User: The target is a bacterial archease domain-containing protein: MSFYESIDDITADAGIRVRGSSVEEVICKAILATFNEITNIEVIEPEEEYILEVRSSLPYSLADIINEALVLHESKGFVAKECHVLELKEHLLRVKLKGGRFDPAKNESRLVIKAATYHRLRLEKEDGSYVAEVIFDI
The starting antibody Fv is: VH: QVQLVQSGAEVKKPGASVKVSCKASGYTFTYFAMHWVRQAPGQGLEWMGRINPYSGSTKYAPRLQDRVTMTRDTSTSTVYMELSSLRSEDTAVYYCARDGVLTMDYWGQGTTVTVSS VL: DVVMTQSPLSLPVTLGQPASISCKSSQSLLTKEGVRGLNWFQQRPGQSPRRLIYWASNRSSGVPDRFSGSGSGTDFTLKISRVEAEDVGVYYCMQDLRAPYTFGQGTRLEIK

Here is the predicted structure of the unmutated complex.
Amino acid sequence: MSFYESIDDITADAGIRVRGSSVEEVICKAILATFNEITNIEVIEPEEEYILEVRSSLPYSLADIINEALVLHESKGFVAKECHVLELKEHLLRVKLKGGRFDPAKNESRLVIKAATYHRLRLEKEDGSYVAEVIFDI
Amino acid sequence: QVQLVQSGAEVKKPGASVKVSCKASGYTFTYFAMHWVRQAPGQGLEWMGRINPYSGSTKYAPRLQDRVTMTRDTSTSTVYMELSSLRSEDTAVYYCARDGVLTMDYWGQGTTVTVSS
Amino acid sequence: DVVMTQSPLSLPVTLGQPASISCKSSQSLLTKEGVRGLNWFQQRPGQSPRRLIYWASNRSSGVPDRFSGSGSGTDFTLKISRVEAEDVGVYYCMQDLRAPYTFGQGTRLEIK
């Protein structure tokens, strides 16, 4: 909870807001916050590892990389617990995700997230820190 | 294709104000902050501030904070920079520049503002 | 404020020869993720600035590979391996890690 905020504003949009001292930190916090909205990631054991890559630019690549991670969740039951940005350039974002499989018998079911959207999407620099917001399609 | 098109040249007297526009096209206007940077004749570049076109929030260079105002109109994808209480040292070319998140990536063509009595 | 200091301020170069421009910042631009906020811009005569390098060493799209950037902490260098006629202009380093964002004084590159 302390590493991100859930968006619950007057428009009833569902999403997350993250803050960090770097673009890389904010990207990873946004990915992990997405999964923490789905289930409690604190109890996930990092037994699997995936490398994801998108060729879009920020801020679009933030939503695009989250959507690649959601594809893993949909296809393999993957839940990210750890994240590292491997490469970040103007037309490349590559991340390494470590995590485990969602087990409906053991893991809490919170929110079903269909996609990260471009609606209200932002990633911006504010006085030596960064802020990102991602709105979900539920 | 990202394009930033600025308003035309201005000639002003000391004590007046000037408002320069920068119309964006070729991308989603509200996703990228916009900076203003000026260049006095024969001089280097000076950052003036930035505006978030989604929220309208601003950050100004402290040297100009009491004289500069940045606004936007999301319906026309246009940002504005207004500088008040003009002095001769405000004579410069004024540029808008898009923040590509990693750094400024696209620049307008510049608007010459001349302050003379 | 972070002061950015360039040298040299005037750089005459023979066509086909290398060029090197130094930029020093009054405060470190090194973060735990690496160098951040150090940029190089090119301004050709009569044109707007154009981004060449971001984060000290990454070339922008469409920038020829004869341009390279390096450095860490407070000392940064822009290199052109073989100067071409189109490289004439003024080169600025800039930091955007800490507001107010600041530029170096510029280095005027001329063919001689």
How does it sit?

Advisor: All structures and outcomes here come from a structure prediction model, so real binding may differ. Numbering is sequential along each chain; binder residues are marked VH or VL, and unmarked ones are the target's.

VH Tyr31 and VH Phe32 rest on Pro59 and Tyr60, VH Val101 meets Leu58, and VL Trp55 covers Leu88. VL Arg36 and VL Arg51 form salt bridges with Glu24 and Glu90, respectively.

User: What about asparagine in place of VH Gly100 and phenylalanine in place of VL Tyr101?

Advisor: Predicted binding is improved, and both are kept. VH Asn100 hydrogen-bonds to Glu90, whereas glycine only grazes Leu58. VL Phe101 makes no stable contact, so the new bond is a plausible but unisolated cause.

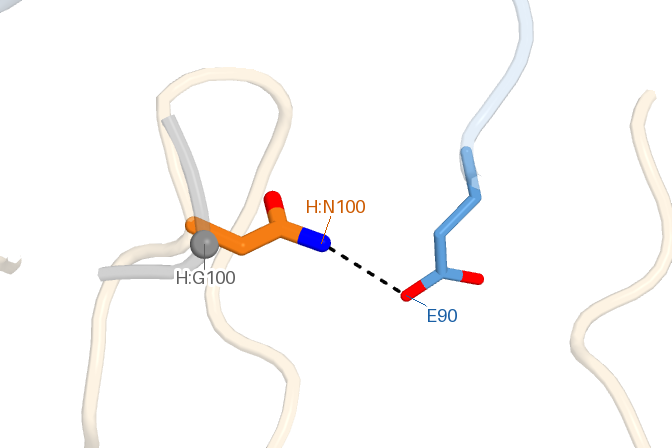
Asparagine (orange) in place of VH Gly100 (gray), with the target's Glu90 (blue). In every panel, a dashed line is a polar contact in that particular model; the discussion ignores those that don't recur across predictions.

User: And glutamate in place of VH Tyr54, with glutamine in place of VH Val101?

Advisor: This comes out behind the best design so far in the prediction. VH Glu54 loses the ring's packing against Arg122, and VH Gln101 keeps Leu58 and Leu123 but loses Tyr130. A polar amide probably suits that hydrophobic patch poorly.

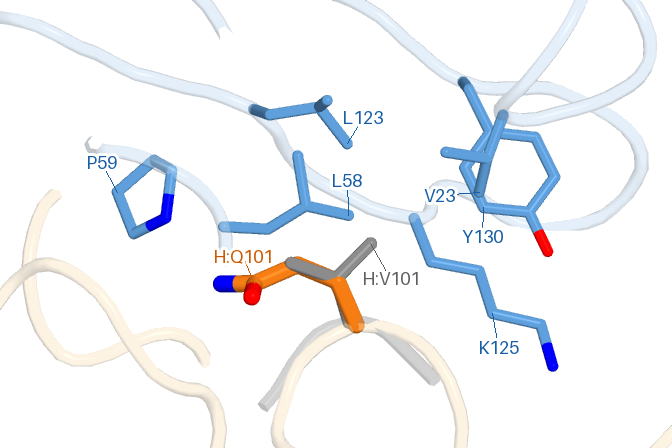
Glutamine in place of VH Val101, with Leu58, Leu123 and Tyr130.

User: Tyrosine in place of VH Ser55 and aspartate in place of VL Glu33?

Advisor: The predicted effect is negative. VH Tyr55 newly reaches Arg122 and Glu133, but the shorter VL Asp33 stops packing against Glu24 while staying near its like charge, which may outweigh that gain.

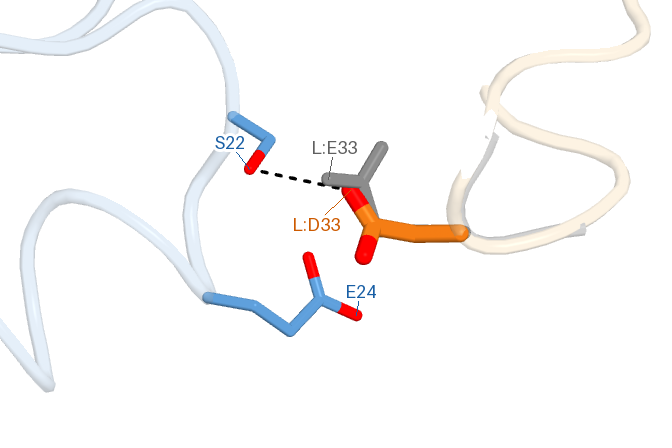
Aspartate in place of VL Glu33, with Ser22 and Glu24.

User: Phenylalanine in place of VH Tyr54 and aspartate in place of VH Asn100?

Advisor: Predicted binding is about unchanged, so neither is kept. Either ring lies against Arg122. VH Asp100 trades a hydrogen bond to Glu90 for a clash of charges, perhaps offset by new bonds to Glu90 from VL Ser60 and VL Ser61.

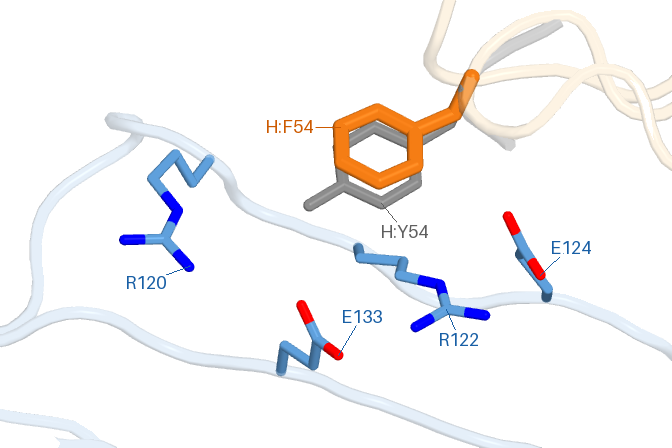
Phenylalanine in place of VH Tyr54, with Arg120 and Arg122.

User: Asparagine in place of VL Arg36 and phenylalanine in place of VL Tyr54?

Advisor: The pair is predicted to weaken binding greatly. The Glu24 salt bridge disappears, and VL Phe54 still touches Glu90 but has no hydroxyl to bond with its backbone. Either loss could matter.

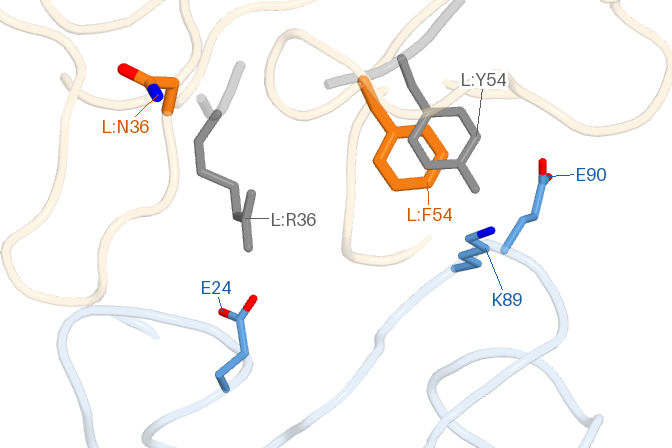
Asparagine in place of VL Arg36 and phenylalanine in place of VL Tyr54, with Glu24, Lys89 and Glu90.

User: How about arginine in place of VH Tyr31 and phenylalanine in place of VL Arg36?

Advisor: That is computed to be unfavorable. VH Arg31 adds hydrogen bonds to Tyr60 and the Leu121 backbone but stops packing against Leu121. The Glu24 salt bridge is lost again, suggesting that this acid needs a positive partner.

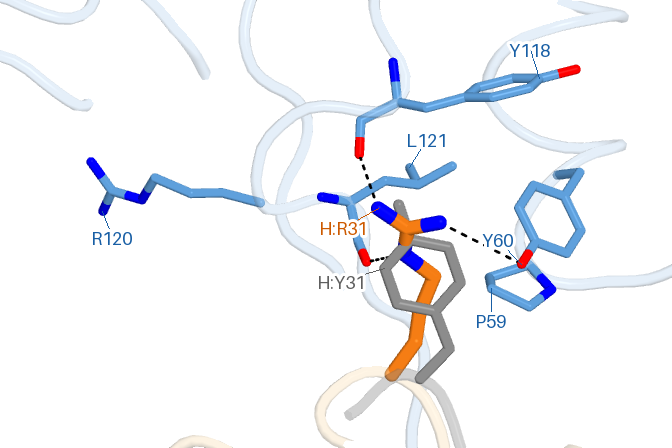
Arginine in place of VH Tyr31, with Pro59, Tyr60, Tyr118 and Leu121.

User: Isoleucine in place of VH Tyr31 and tryptophan in place of VL Leu97?

Advisor: This design comes out far ahead in the prediction, and both carry forward. VH Ile31 gives up a bond to the Tyr118 backbone but stays against Pro59, Tyr60 and Leu121, while VH Thr28 and VH Phe32 settle onto Tyr60. Where leucine has no lasting contact, VL Trp97 lies against Lys125, Gly128 and Tyr130 and pairs backbones with Gly128. A closer fit at either site could explain the gain.

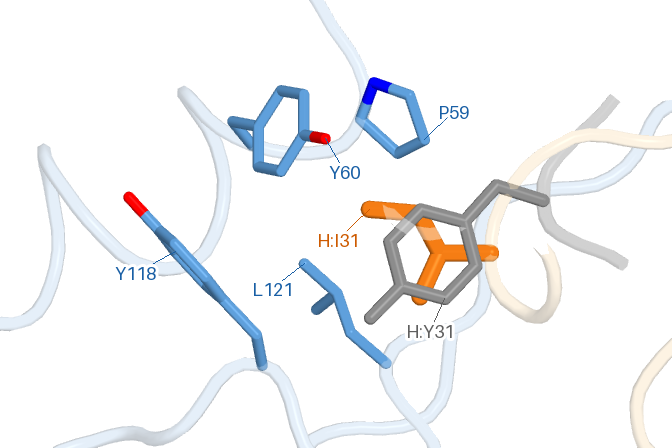
Isoleucine in place of VH Tyr31, with Pro59, Tyr60 and Leu121.

User: Tyrosine in place of both VH Ser55 and VL Ala99?

Advisor: The predicted effect is positive, making this the best design so far. Unlike serine, VH Tyr55 hydrogen-bonds to Arg120 and Glu133. VL Tyr99 keeps alanine's backbone bond to Asp127, covers Glu126 and Asp127, and bonds to the Lys125 backbone. Salt bridges also appear from VH Arg50 to Glu124 and VH Asp99 to Lys125, so the benefit may be widely shared.

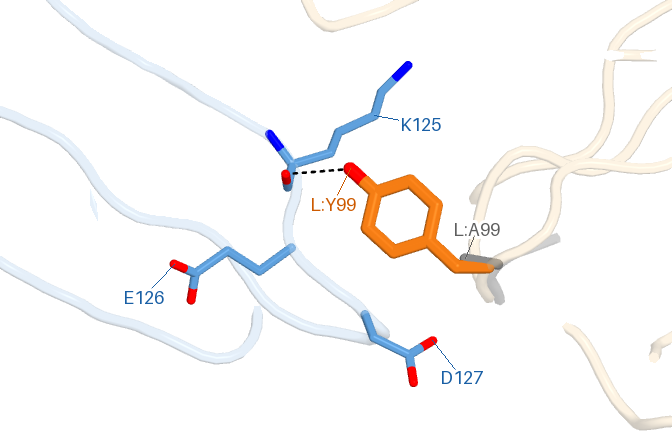
Tyrosine in place of VL Ala99, with Lys125, Glu126 and Asp127.

User: Phenylalanine in place of VH Tyr27 and isoleucine in place of VH Leu102?

Advisor: The prediction is about level, and neither is adopted. Both rings merely brush Tyr60, and both aliphatic side chains meet Leu58, as suits conservative substitutions.

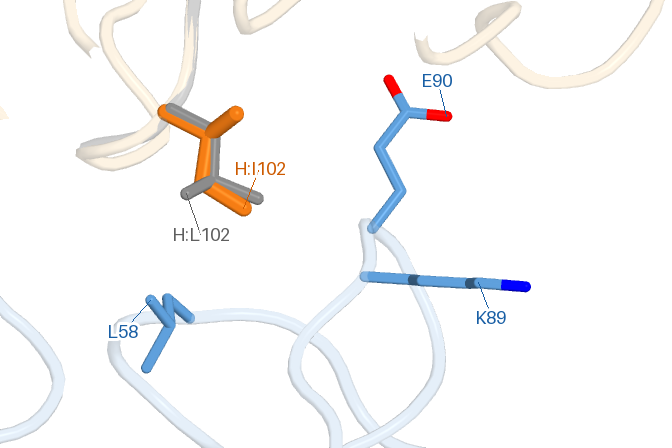
Isoleucine in place of VH Leu102, with Leu58.

User: Isoleucine in place of VH Asn100 and threonine in place of VL Arg98?

Advisor: Predicted binding is reduced. VH position 100 now makes little contact with either side chain. VL Thr98 loses the Asp127 salt bridge and Gly128 packing, the likelier cause, although two VH links to Lys125 also go.

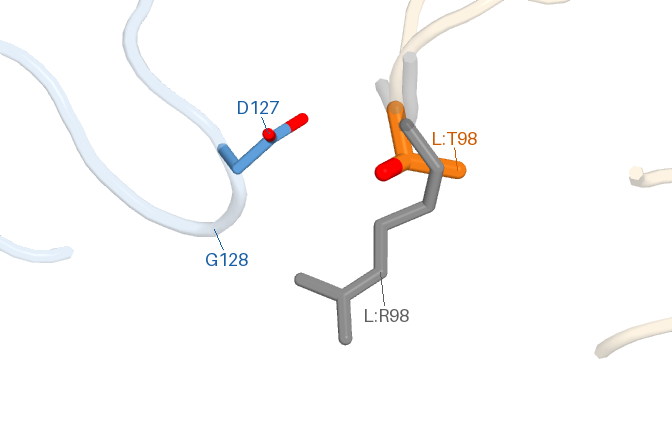
Threonine in place of VL Arg98, with Asp127 and Gly128.

User: What of glutamate in place of VH Asp99 and isoleucine in place of VH Val101?

Advisor: They are computed to be roughly neutral and are not kept. VH Glu99 preserves the Lys125 salt bridge, and VH Ile101 extends valine's packing to Glu124 and Lys125. Losing the bridge from VL Arg98 to Asp127 may cancel any gain.

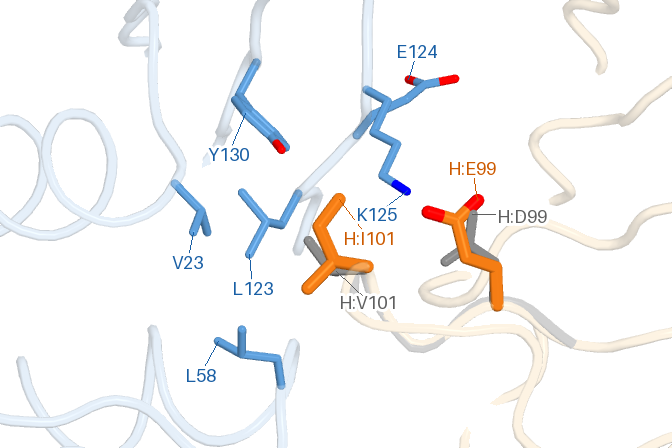
Glutamate in place of VH Asp99 and isoleucine in place of VH Val101, with Leu58, Lys125 and Tyr130.

User: Glycine in place of VH Ile31 and serine in place of VL Glu33?

Advisor: The predicted effect is strongly negative. VL Ser33 hydrogen-bonds to Ser22 and removes a like charge near Glu24, which looks harmless. Suspicion falls on VH Gly31, with no side chain to fill the space among Pro59, Tyr60 and Leu121.

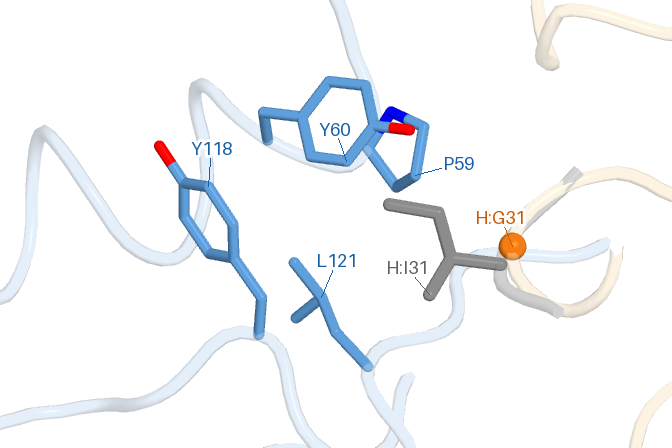
Glycine in place of VH Ile31, with Pro59, Tyr60 and Leu121.

User: Valine in place of VH Thr28 and tyrosine in place of VL Phe101?

Advisor: Predicted binding hardly moves, so neither stays. VH Val28 keeps the packing and backbone bond with Tyr60, suggesting that threonine's hydroxyl bond is dispensable. VL Tyr101 touches Lys125 more lightly than phenylalanine does.

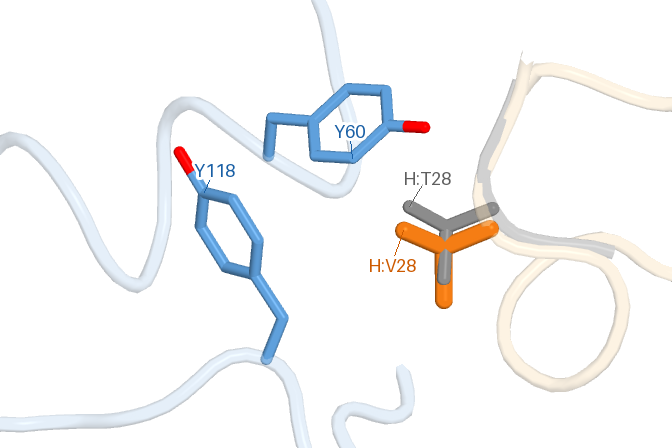
Valine in place of VH Thr28, with Tyr60 and Tyr118.

User: Phenylalanine in place of both VH Tyr54 and VL Trp97?

Advisor: In the prediction this roughly ties the best design so far, which stands. VH Phe54 still meets His119 and Arg120. VL Phe97 loses Tyr130 but retains its packing and backbone bond with Gly128, so a smaller ring seems sufficient.

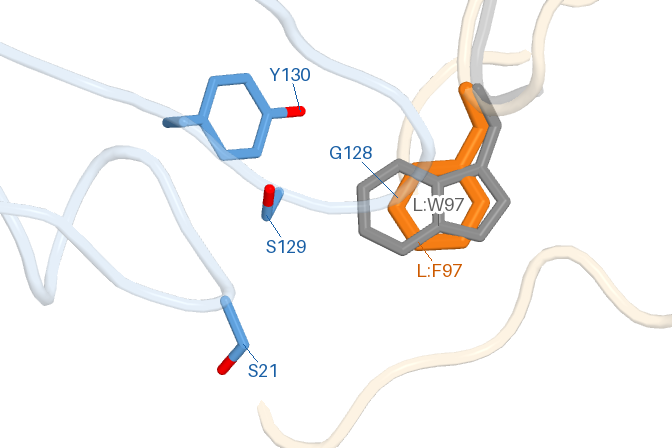
Phenylalanine in place of VL Trp97, with Gly128 and Tyr130.

User: Glutamate in place of VH Asp99 and asparagine in place of VL Asp96?

Advisor: These are predicted to weaken binding. Both positions lose their salt bridges to Lys125. Since VH Glu99 is tolerated in an earlier design, removing the charge of VL Asp96 is the more probable cause.

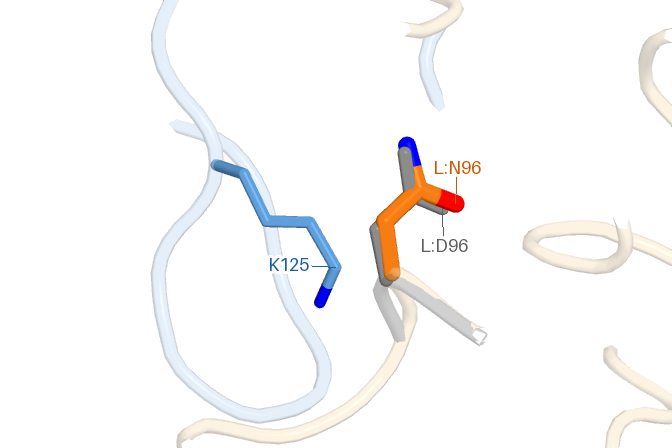
Asparagine in place of VL Asp96, with Lys125.

User: Phenylalanine in place of VH Tyr55 and glycine in place of VL Ser60?

Advisor: Predicted binding is essentially unchanged, and neither carries forward. VL position 60 only skims Glu90 either way. VH Phe55 loses the bonds to Arg120 and Glu133, so either they add little or a regained bond from VH Asn100 to Glu90 compensates.

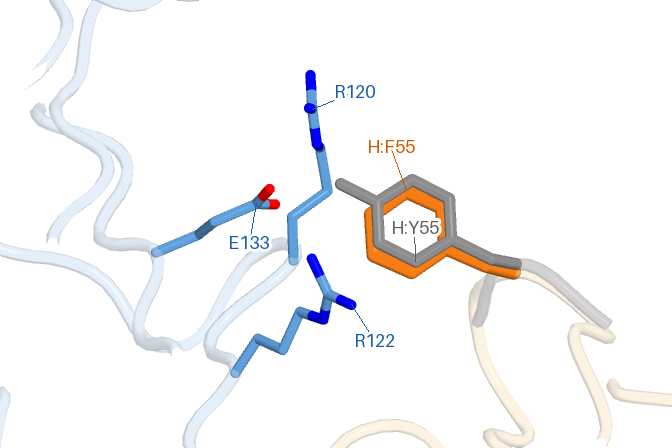
Phenylalanine in place of VH Tyr55, with Arg120, Arg122 and Glu133.

User: Lysine in place of VH Ile31 and phenylalanine in place of VL Trp97?

Advisor: The combination is computed to be unfavorable. VL Phe97 again loses Tyr130, a change tolerated earlier, which points to VH Lys31. It exchanges Leu121 for Tyr118, and VH Thr28 loses its packing and backbone bond with Tyr60. A long, charged side chain apparently fits this nonpolar site poorly.

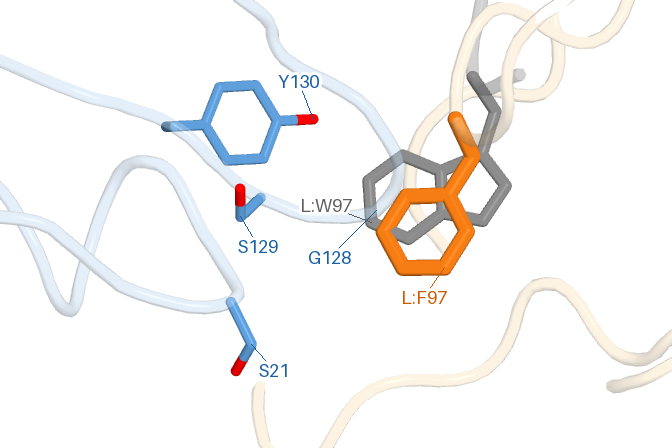
Phenylalanine in place of VL Trp97, with Ser21, Gly128 and Tyr130.

User: Which design is best overall?

Advisor: The one carrying VH Ile31, VH Tyr55, VH Asn100, VL Trp97, VL Tyr99 and VL Phe101. It is predicted to bind far better than the start, with a confidently modelled interface.

Its sequence is: VH: QVQLVQSGAEVKKPGASVKVSCKASGYTFTIFAMHWVRQAPGQGLEWMGRINPYYGSTKYAPRLQDRVTMTRDTSTSTVYMELSSLRSEDTAVYYCARDNVLTMDYWGQGTTVTVSS VL: DVVMTQSPLSLPVTLGQPASISCKSSQSLLTKEGVRGLNWFQQRPGQSPRRLIYWASNRSSGVPDRFSGSGSGTDFTLKISRVEAEDVGVYYCMQDWRYPFTFGQGTRLEIK

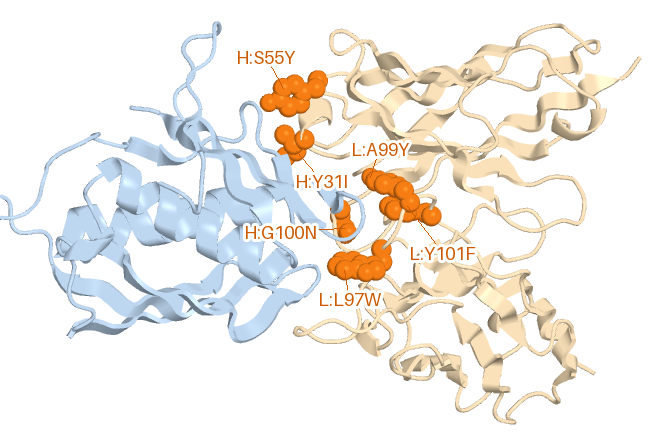
The final complex, with the target pale blue, the binder pale orange and substituted side chains as orange spheres.

User: What does this target want from a binder?

Advisor: The substitutions come in pairs, so single-position lessons are inferences. The predictions favor branched hydrophobic side chains at VH 31, against Pro59, Tyr60 and Leu121, and at VH 101, against Leu58, Leu123 and Tyr130. They also favor an aromatic ring at VL 97 and tyrosine at VL 99, along the stretch from Lys125 to Tyr130.

Around that packing, they favor complementary charges: VL Arg36 for Glu24, VL Arg98 for Asp127, and acids at VL 96 and VH 99 for Lys125. The hydroxyls at VH 28, VH 54 and VH 55 appear optional, whereas that of VL Tyr54 may be worth keeping. The predictions argue against glycine or a positive charge at VH 31, a polar side chain at VH 101, and neutralizing the VL partners of Glu24, Lys125 and Asp127.